Client: The target is barnase inhibitor: MRQGESEAIISAAQTRERCIFDVALDGLTDKGQILDALAQRFDMPRWFGHNWDALYDCLTDLSWLPGKGYVLVLTKVAPDTRAASILTDLLTDCCEYWQDRGVPFHVFAQTTRSADAA

The starting antibody Fv, with heavy and light chains each numbered sequentially, is: VH: QVQLVQSGAEVKKPGASVKVSCKAFGYTFTFYSIHWVRQAPGQGLEWVGWIKPKRGKTNYAQKFQGRVTMTRDTSISTAYMELSRLRSDDTAVYYCARMQEELIFFVDDDYWGQGTMVTVSS VL: DIQMTQSPSSVSASVGDRVTIACRASQSVSEDLNWYQQRPGKAPQLLIYAANILHSGVPSRFSGSGSGTDFTLTINSLQPEDFATYYCQQIYSYPTTFGGGTKLEIK

The two are predicted to dock like this:
């Protein structure tokens, strides 16, 4: 869904001066490839350990990307995979971490089965 | 395609229990939460709670705590809501739904069962 | 619990009219506010999420605005199929709560 819905999400985030991270996972099921895509988009620091725990540590830090808040837009998520399940649990924890600290951190996700011809 | 199909209407007496089922089709049952929402005749929507099917974790609205139990059977992709010690003001249509999560917005989540009418008459 | 108050509780309008429905939260819910449409005898359907983002397939005559405590659903150029009941819902904190509804009737 790169159509009007993704544009609406991005537009709303821009109006609120949020840092925006649009990541297309392209149905990737491999842990390493998913981590690569996220690391590249977030410009992860050299100490990024390229594992789920390291991803959590980076996403709950974000000191190299200072801003008034953050919006992650994930498209083409492969919902029937263990990696997608772990990623969404991890992102939920990140959202909770920032909510407790009063920093906006919002995740919008679209799975591959919903991306039909959109 | 994603579909939630609920069990049929129930008529109960005060003090009884009811168990409503919600069978999921067309998606990985354990990936998404299932919410339960009820609506008394002519009234608004009231959230009852959710279940996360993977581990069976639940969260109930305080109003129903102690009277509601949500369970699931992952082998048949089915969620259940049981409400005990029924009162006449429990008369409502009970819906199961996949809806937007509090912390992650799944942009395609808006799937509701057809509703199950539960009538409690004294 | 966060209380959601909708106004008006009902409105009578004609095809082609512009209708505005308000929703107020008892405390800030940020942008975590959804709008639903419900036809008689049917399950609710999502119209708008995150305060102002149209759900897939929803006509552009629907729009949402607001953040914090005050939110508005607007229907421009009302169509016959728009006569239904509308609910706001906050998903900022549990328990997620709905407004009392606004019934939109044909004049």
């Amino acid at each position: 869904m790169r159509q009007g819905e993704s544009e609406a999400i991005i537009s709303a985030a821009q109006t609120r001066e949020r840092c925006i991270f649009d990541v297309a996972l392209d149905g990737l099921t491999d842990k390493g490839q998913i981590l690569d895509a996220l690391a590249q988009r977030f410009d992860m620091p050299r100490w990024f350990g390229h594992n789920w725990d390291a991803l959590y540590d980076c996403l709950t830090d974000l000191s190299w990307l200072p801003g008034k808040g953050y919006v992650l837009v994930l498209t083409k998520v492969a919902p029937d995979t263990r990696a997608a399940s772990i990623l969404t649990d991890l992102l939920t924890d990140c959202c909770e971490y920032w909510q407790d600290r009063g920093v906006p951190f919002h995740v919008f996700a679209q799975t591959t089965r919903s991306a039909d011809a959109a | 395609q994603v579909q939630l199909v609920q069990s049929g209407a129930e008529v109960k007496k005060p003090g009884a229990s009811v168990k409503v089922s919600c069978k999921a089709f067309g998606y990985t049952f354990t990936f998404y939460s299932i919410h339960w929402v009820r609506q008394a005749p002519g009234q608004g929507l009231e959230w009852v709670g959710w279940i996360k099917p993977k581990r069976g974790k639940t969260n109930y609205a305080q109003k129903f705590q102690g009277r509601v139990t949500m369970t699931r059977d992952t082998s048949i992709s089915t969620a259940y809501m049981e409400l005990s010690r029924l009162r006449s003001d429990d008369t409502a249509v009970y819906y199961c739904a996949r809806m937007q999560e509090e912390l992650i917005f799944f942009v395609d989540d808006d799937y509701w069962g057809q509703g199950t009418m539960v009538t409690v008459s004294s | 619990d966060i209380q959601m108050t909708q106004s008006p509780s009902s409105v009578s309008a004609s095809v082609g009219d512009r209708v505005t429905i308000a929703c107020r939260a008892s405390q800030s819910v940020s942008e975590d506010l959804n709008w639903y449409q419900q036809r008689p005898g049917k399950a609710p359907q999502l119209l708008i999420y995150a305060a102002n983002i149209l759900h897939s397939g929803v006509p552009s005559r629907f729009s949402g605005s607001g953040s914090g405590t005050d939110f508005t659903l607007t229907i421009n150029s009302l169509q016959p199929e728009d006569f239904a009941t509308y609910y706001c819902q906050q998903i900022y904190s549990y328990p997620t709560t709905f407004g009392g509804g606004t019934k939109l009737e044909i004049k």

Consultant: Every structure and binding outcome discussed here is a computational prediction, not a measurement.

Client: The first candidate combines heavy F31D and F106P. Heavy F31, in CDR-H1, rests against target P79, A84 and S85, and heavy F106, in CDR-H3, against target T88 and A109. How does it fare?

Consultant: It ranks far lower than the start, with no reliable bound arrangement. The residues flanking heavy 106 form backbone hydrogen bonds with a target strand, and proline may distort that pairing, though either replacement could be responsible.

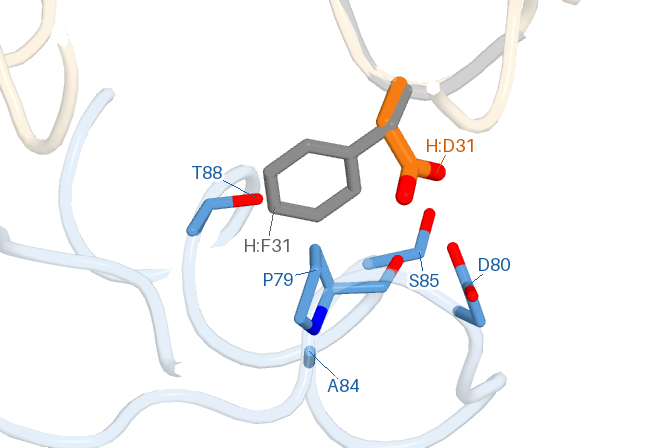
Heavy F31D laid onto the starting pose near target P79, A84 and S85, with the old side chain gray, the new one orange and target residues blue. These views use one predicted model apiece and draw its polar contacts as dashes; the text follows the consensus of the predictions, so the two can differ.

Client: What about heavy D108A? This CDR-H3 aspartate touches target S114 and hydrogen-bonds to it.

Consultant: Predicted affinity is much lower, and the antibody has no dependable placement. Alanine's methyl group cannot hydrogen-bond, which suggests that the carboxylate helps secure the loop.

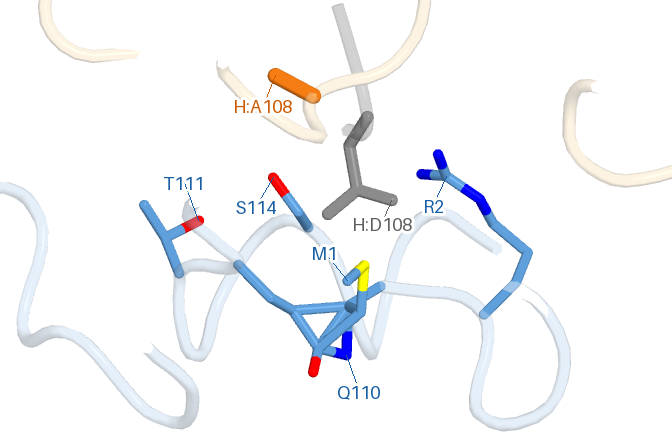
Heavy D108A beside target Q110, T111 and S114.

Client: Suppose heavy F106P comes with light N52S. The phenylalanine contacts target T88 and A109, while the CDR-L2 asparagine only grazes target A12 and R16.

Consultant: That ranks far lower, again without a trustworthy complex. Proline is the common suspect in this candidate and the first, although it is not isolated in either.

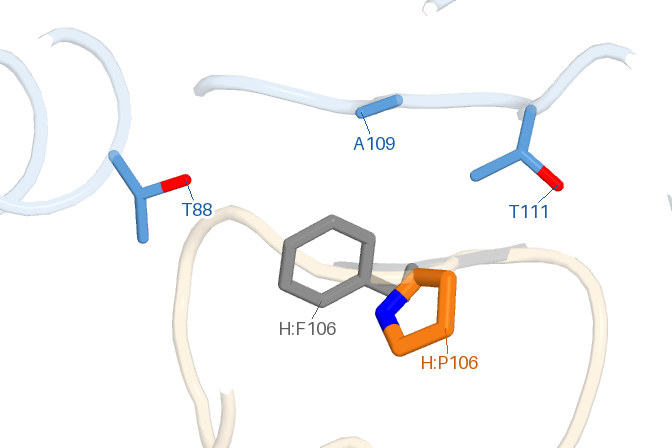
Heavy F106P with target T88, A109 and T111.

Client: And heavy E102Y, in CDR-H3? The glutamate has no consistent contact with the target.

Consultant: This candidate is predicted to bind much more tightly and becomes the current lead. The tyrosine lies against target E96, on a helix, and hydrogen-bonds to it. Trading a negative charge for a hydrogen-bond donor probably suits that acidic neighbor.

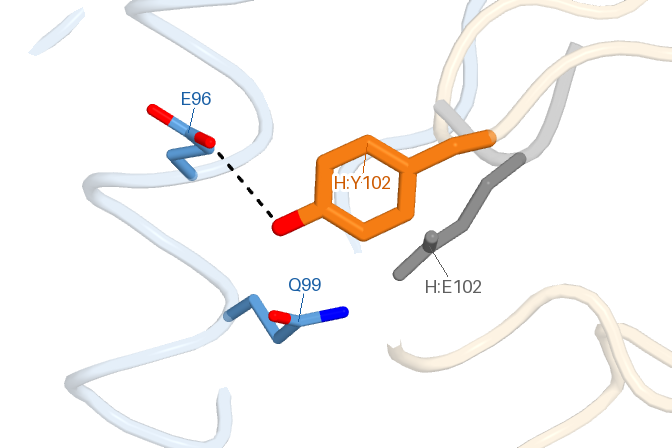
Heavy E102Y near target E96 and Q99.

Client: Building on that, what does heavy V107Y do? The valine touches target F108 and Q110 and pairs its backbone with target A109.

Consultant: It ranks lower than the current lead. Tyrosine keeps those contacts, reaches target E5 and I9, and hydrogen-bonds to target S6. The added contacts do not explain the drop, though the bulky ring may fit less comfortably beside the paired strand.

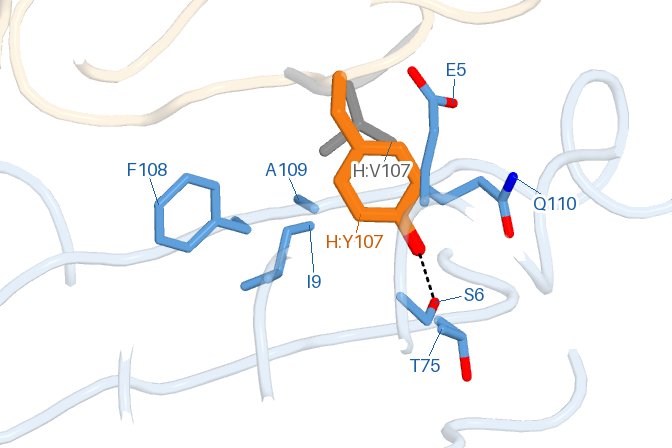
Heavy V107Y among target E5, S6, I9, F108, A109 and Q110.

Client: Next is heavy D108M. In the current lead, the aspartate hydrogen-bonds to target Q110.

Consultant: Predicted affinity is far lower. Methionine merely brushes target Q110, T111 and A115. Heavy V107 also loses target Q110, and light D32 loses its hydrogen bond to target H106, so the aspartate may steady the interface beyond its own contact.

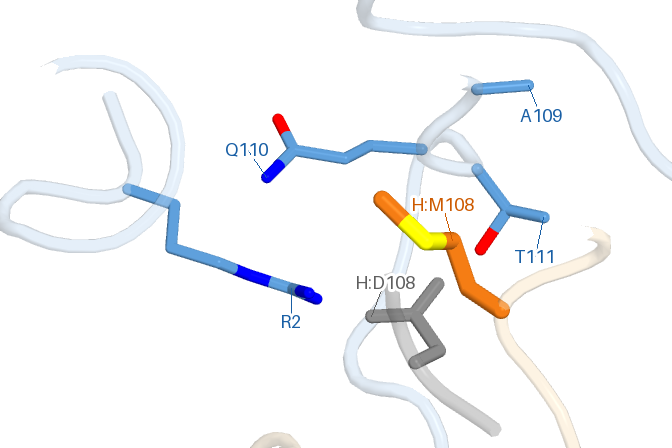
Heavy D108M alongside target R2, Q110 and T111.

Client: How about heavy I104S with light N52I? The CDR-H3 isoleucine nestles among target T88, L91, T92 and V107, and the asparagine skims target A12 and R16.

Consultant: The pair is predicted to bind much more weakly. The serine hydrogen-bonds to target H106 and the backbone of target V107, while heavy F105 loses its own backbone bond to that valine and meets target T88 and L91. Light I52 touches target A12. Removing a hydrophobic anchor plausibly lets CDR-H3 slip, but the two replacements cannot be separated.

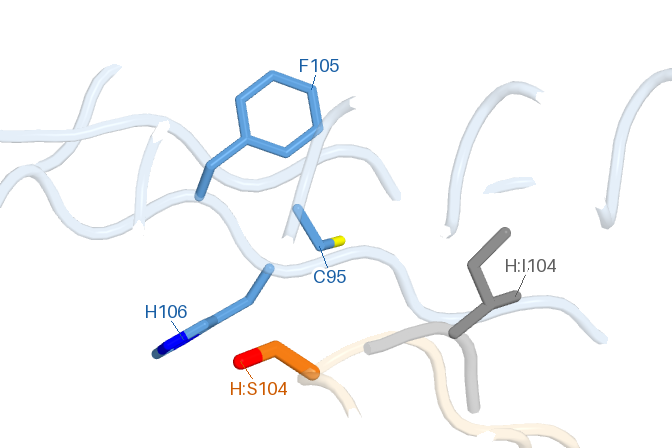
Heavy I104S near target C95, F105 and H106, with the old binder laid onto the new pose.

Client: What happens with heavy F105Y? The phenylalanine leans on target F108, and its backbone bonds to target V107 and A109.

Consultant: It ranks higher and is carried forward as the current lead. Tyrosine preserves the ring contact and the backbone pairing. Elsewhere, heavy D108 comes close to target E5, an unfavorable meeting of like charges, so the contacts leave the gain unexplained.

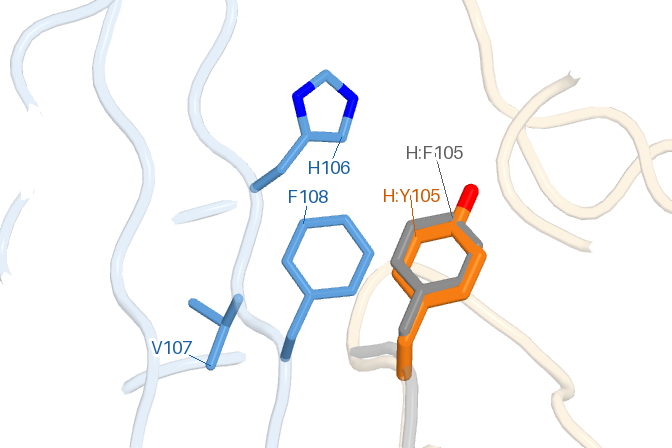
Heavy F105Y beside target H106, V107 and F108.

Client: Now take heavy F31S with heavy K57D. The phenylalanine currently touches target P79, A84 and T111, and the CDR-H2 lysine has no lasting target contact.

Consultant: Predicted affinity is higher, so both join the current lead. The serine sits against target P79 and D80, and heavy D57 makes no stable contact. Heavy Y32 gains target P79, while heavy T28 and L103 lose their packing against target D80 and E96, respectively. A smaller residue may let CDR-H1 settle against the target loop, but the charge reversal could also contribute.

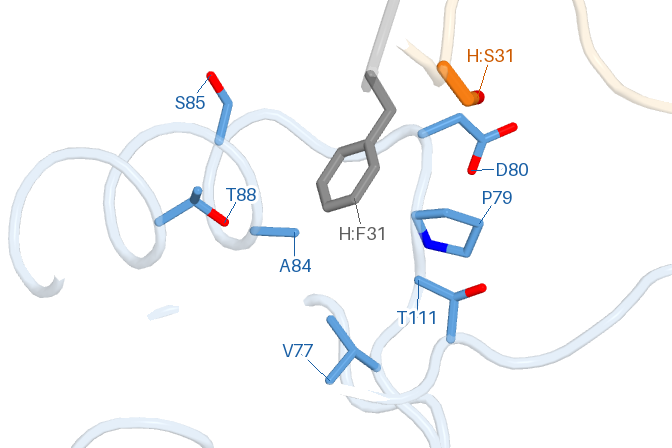
Heavy F31S with target P79, D80, A84 and T111.

Client: What if heavy S31K accompanies heavy V107R? The serine contacts target P79 and D80. The valine now touches target E5, F108 and Q110, and still pairs with target A109.

Consultant: That candidate ranks far lower, and its binding geometry is uncertain. Long, positive side chains may be hard to accommodate at these sites despite the nearby acids, though the cost of each is unknown.

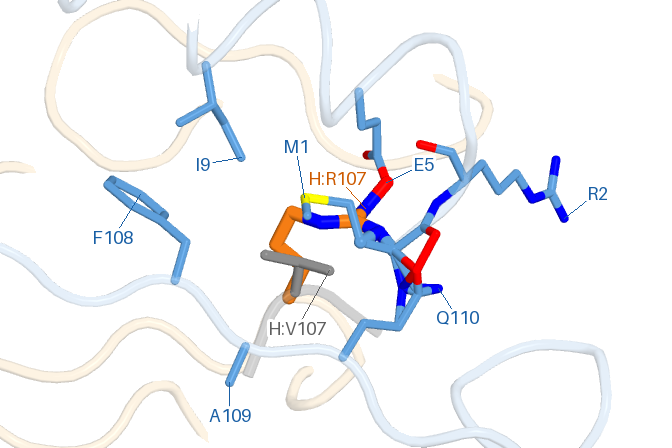
Heavy V107R among target E5, F108, A109 and Q110.

Client: And heavy Y102L? The tyrosine lies against target T92 and E96 and hydrogen-bonds to the latter.

Consultant: It is predicted to bind more weakly. Leucine finds no steady partner, although heavy L103 picks up target T92 and E96. CDR-H1 also loses contacts with target P79 and T111 while gaining a hydrogen bond to target D80. Since neither glutamate nor leucine engages the helix, tyrosine's reach and hydroxyl probably matter.

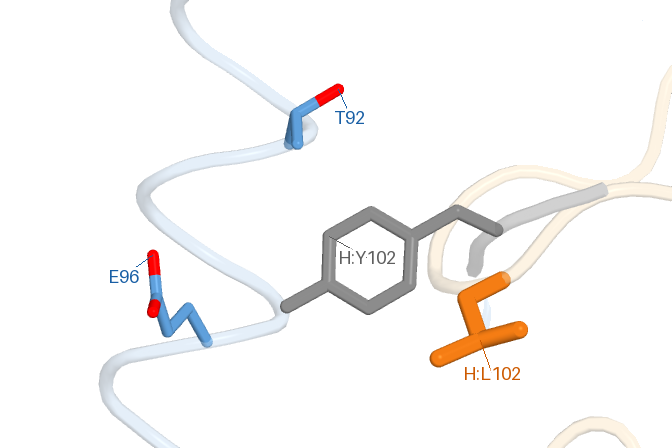
Heavy Y102L near target T92 and E96.

Client: Consider heavy D108F with light Y92Q. The aspartate now touches target Q110 and forms a salt bridge with target R113. The CDR-L3 tyrosine meets target Q99 through packing and a backbone hydrogen bond.

Consultant: Predicted affinity is much lower, and no convincing complex emerges. That fits the results for alanine and methionine at heavy 108, which also remove the carboxylate, though the light replacement may add to the loss.

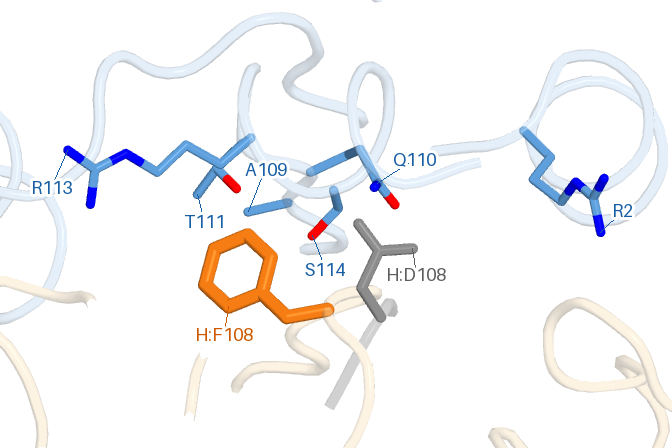
Heavy D108F beside target Q110, R113 and S114.

Client: What does light E31Y do? This CDR-L1 glutamate touches target R16 and H106 and forms salt bridges with target R16 and R18.

Consultant: It ranks far lower. Tyrosine still rests on target R16, but both salt bridges and the histidine contact disappear. A neutral ring seems a poor substitute for a negative charge facing two arginines.

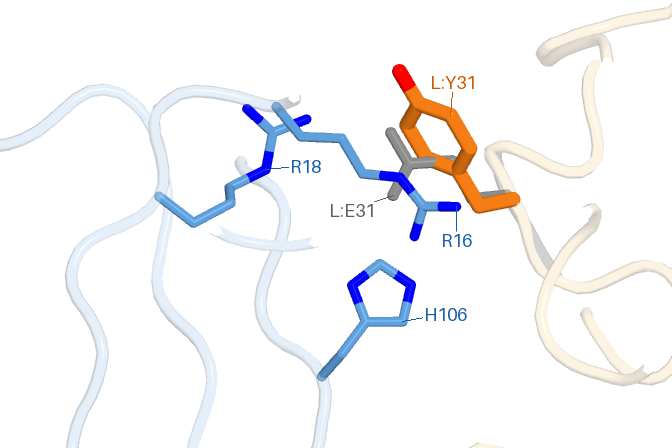
Light E31Y with target R16, R18 and H106.

Client: How about heavy S31Y with heavy Y32T? The serine touches target P79 and D80, while the tyrosine touches target P79 and hydrogen-bonds to target T111.

Consultant: This pair is predicted to bind more weakly. Heavy Y31 reaches target P79, D80 and T111, but heavy T32 has no persistent contact, and heavy Y102 loses target T92. The new ring may not make up for the lost hydrogen bond, though neither replacement is assessed alone.

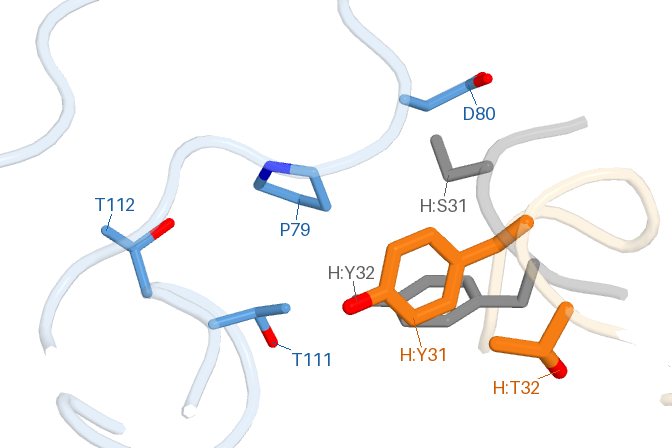
Heavy S31Y and Y32T near target P79, D80 and T111.

Client: Which design is best overall?

Consultant: The one carrying heavy F31S, K57D, E102Y and F105Y. It ranks far higher than the start and has a confidently predicted interface. Its sequence is: VH: QVQLVQSGAEVKKPGASVKVSCKAFGYTFTSYSIHWVRQAPGQGLEWVGWIKPKRGDTNYAQKFQGRVTMTRDTSISTAYMELSRLRSDDTAVYYCARMQEYLIYFVDDDYWGQGTMVTVSS VL: DIQMTQSPSSVSASVGDRVTIACRASQSVSEDLNWYQQRPGKAPQLLIYAANILHSGVPSRFSGSGSGTDFTLTINSLQPEDFATYYCQQIYSYPTTFGGGTKLEIK

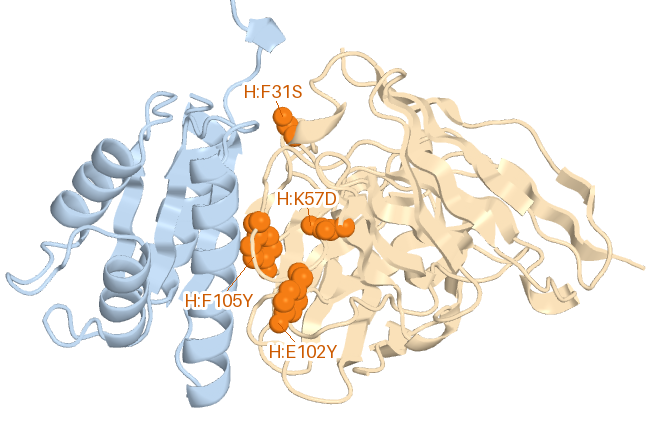
The whole final complex, with the target pale blue, the binder pale orange and side chains that differ from the start as orange spheres.

Client: So what does this target want from a binder?

Consultant: The predictions favor a CDR-H3 whose backbone, at heavy 105 and 107, pairs with the target strand at V107 and A109. Tyrosine is preferred to phenylalanine at heavy 105, and compact valine to tyrosine at heavy 107. Heavy I104 and F106 supply hydrophobic packing between that strand and the adjacent helix, where tyrosine at heavy 102 offers a hydrogen bond to target E96.

Around this core, they favor acidic side chains at light 31, facing target R16 and R18, and at heavy 108, near target Q110 and R113. Serine at heavy 31 and tyrosine at heavy 32 appear to suit the loop around target P79, though that evidence comes from paired replacements.

The predictions argue against trading either acid for a nonpolar or aromatic residue, or adding bulk at heavy 107. With less certainty, they also disfavor proline at heavy 106 and a small polar residue at heavy 104.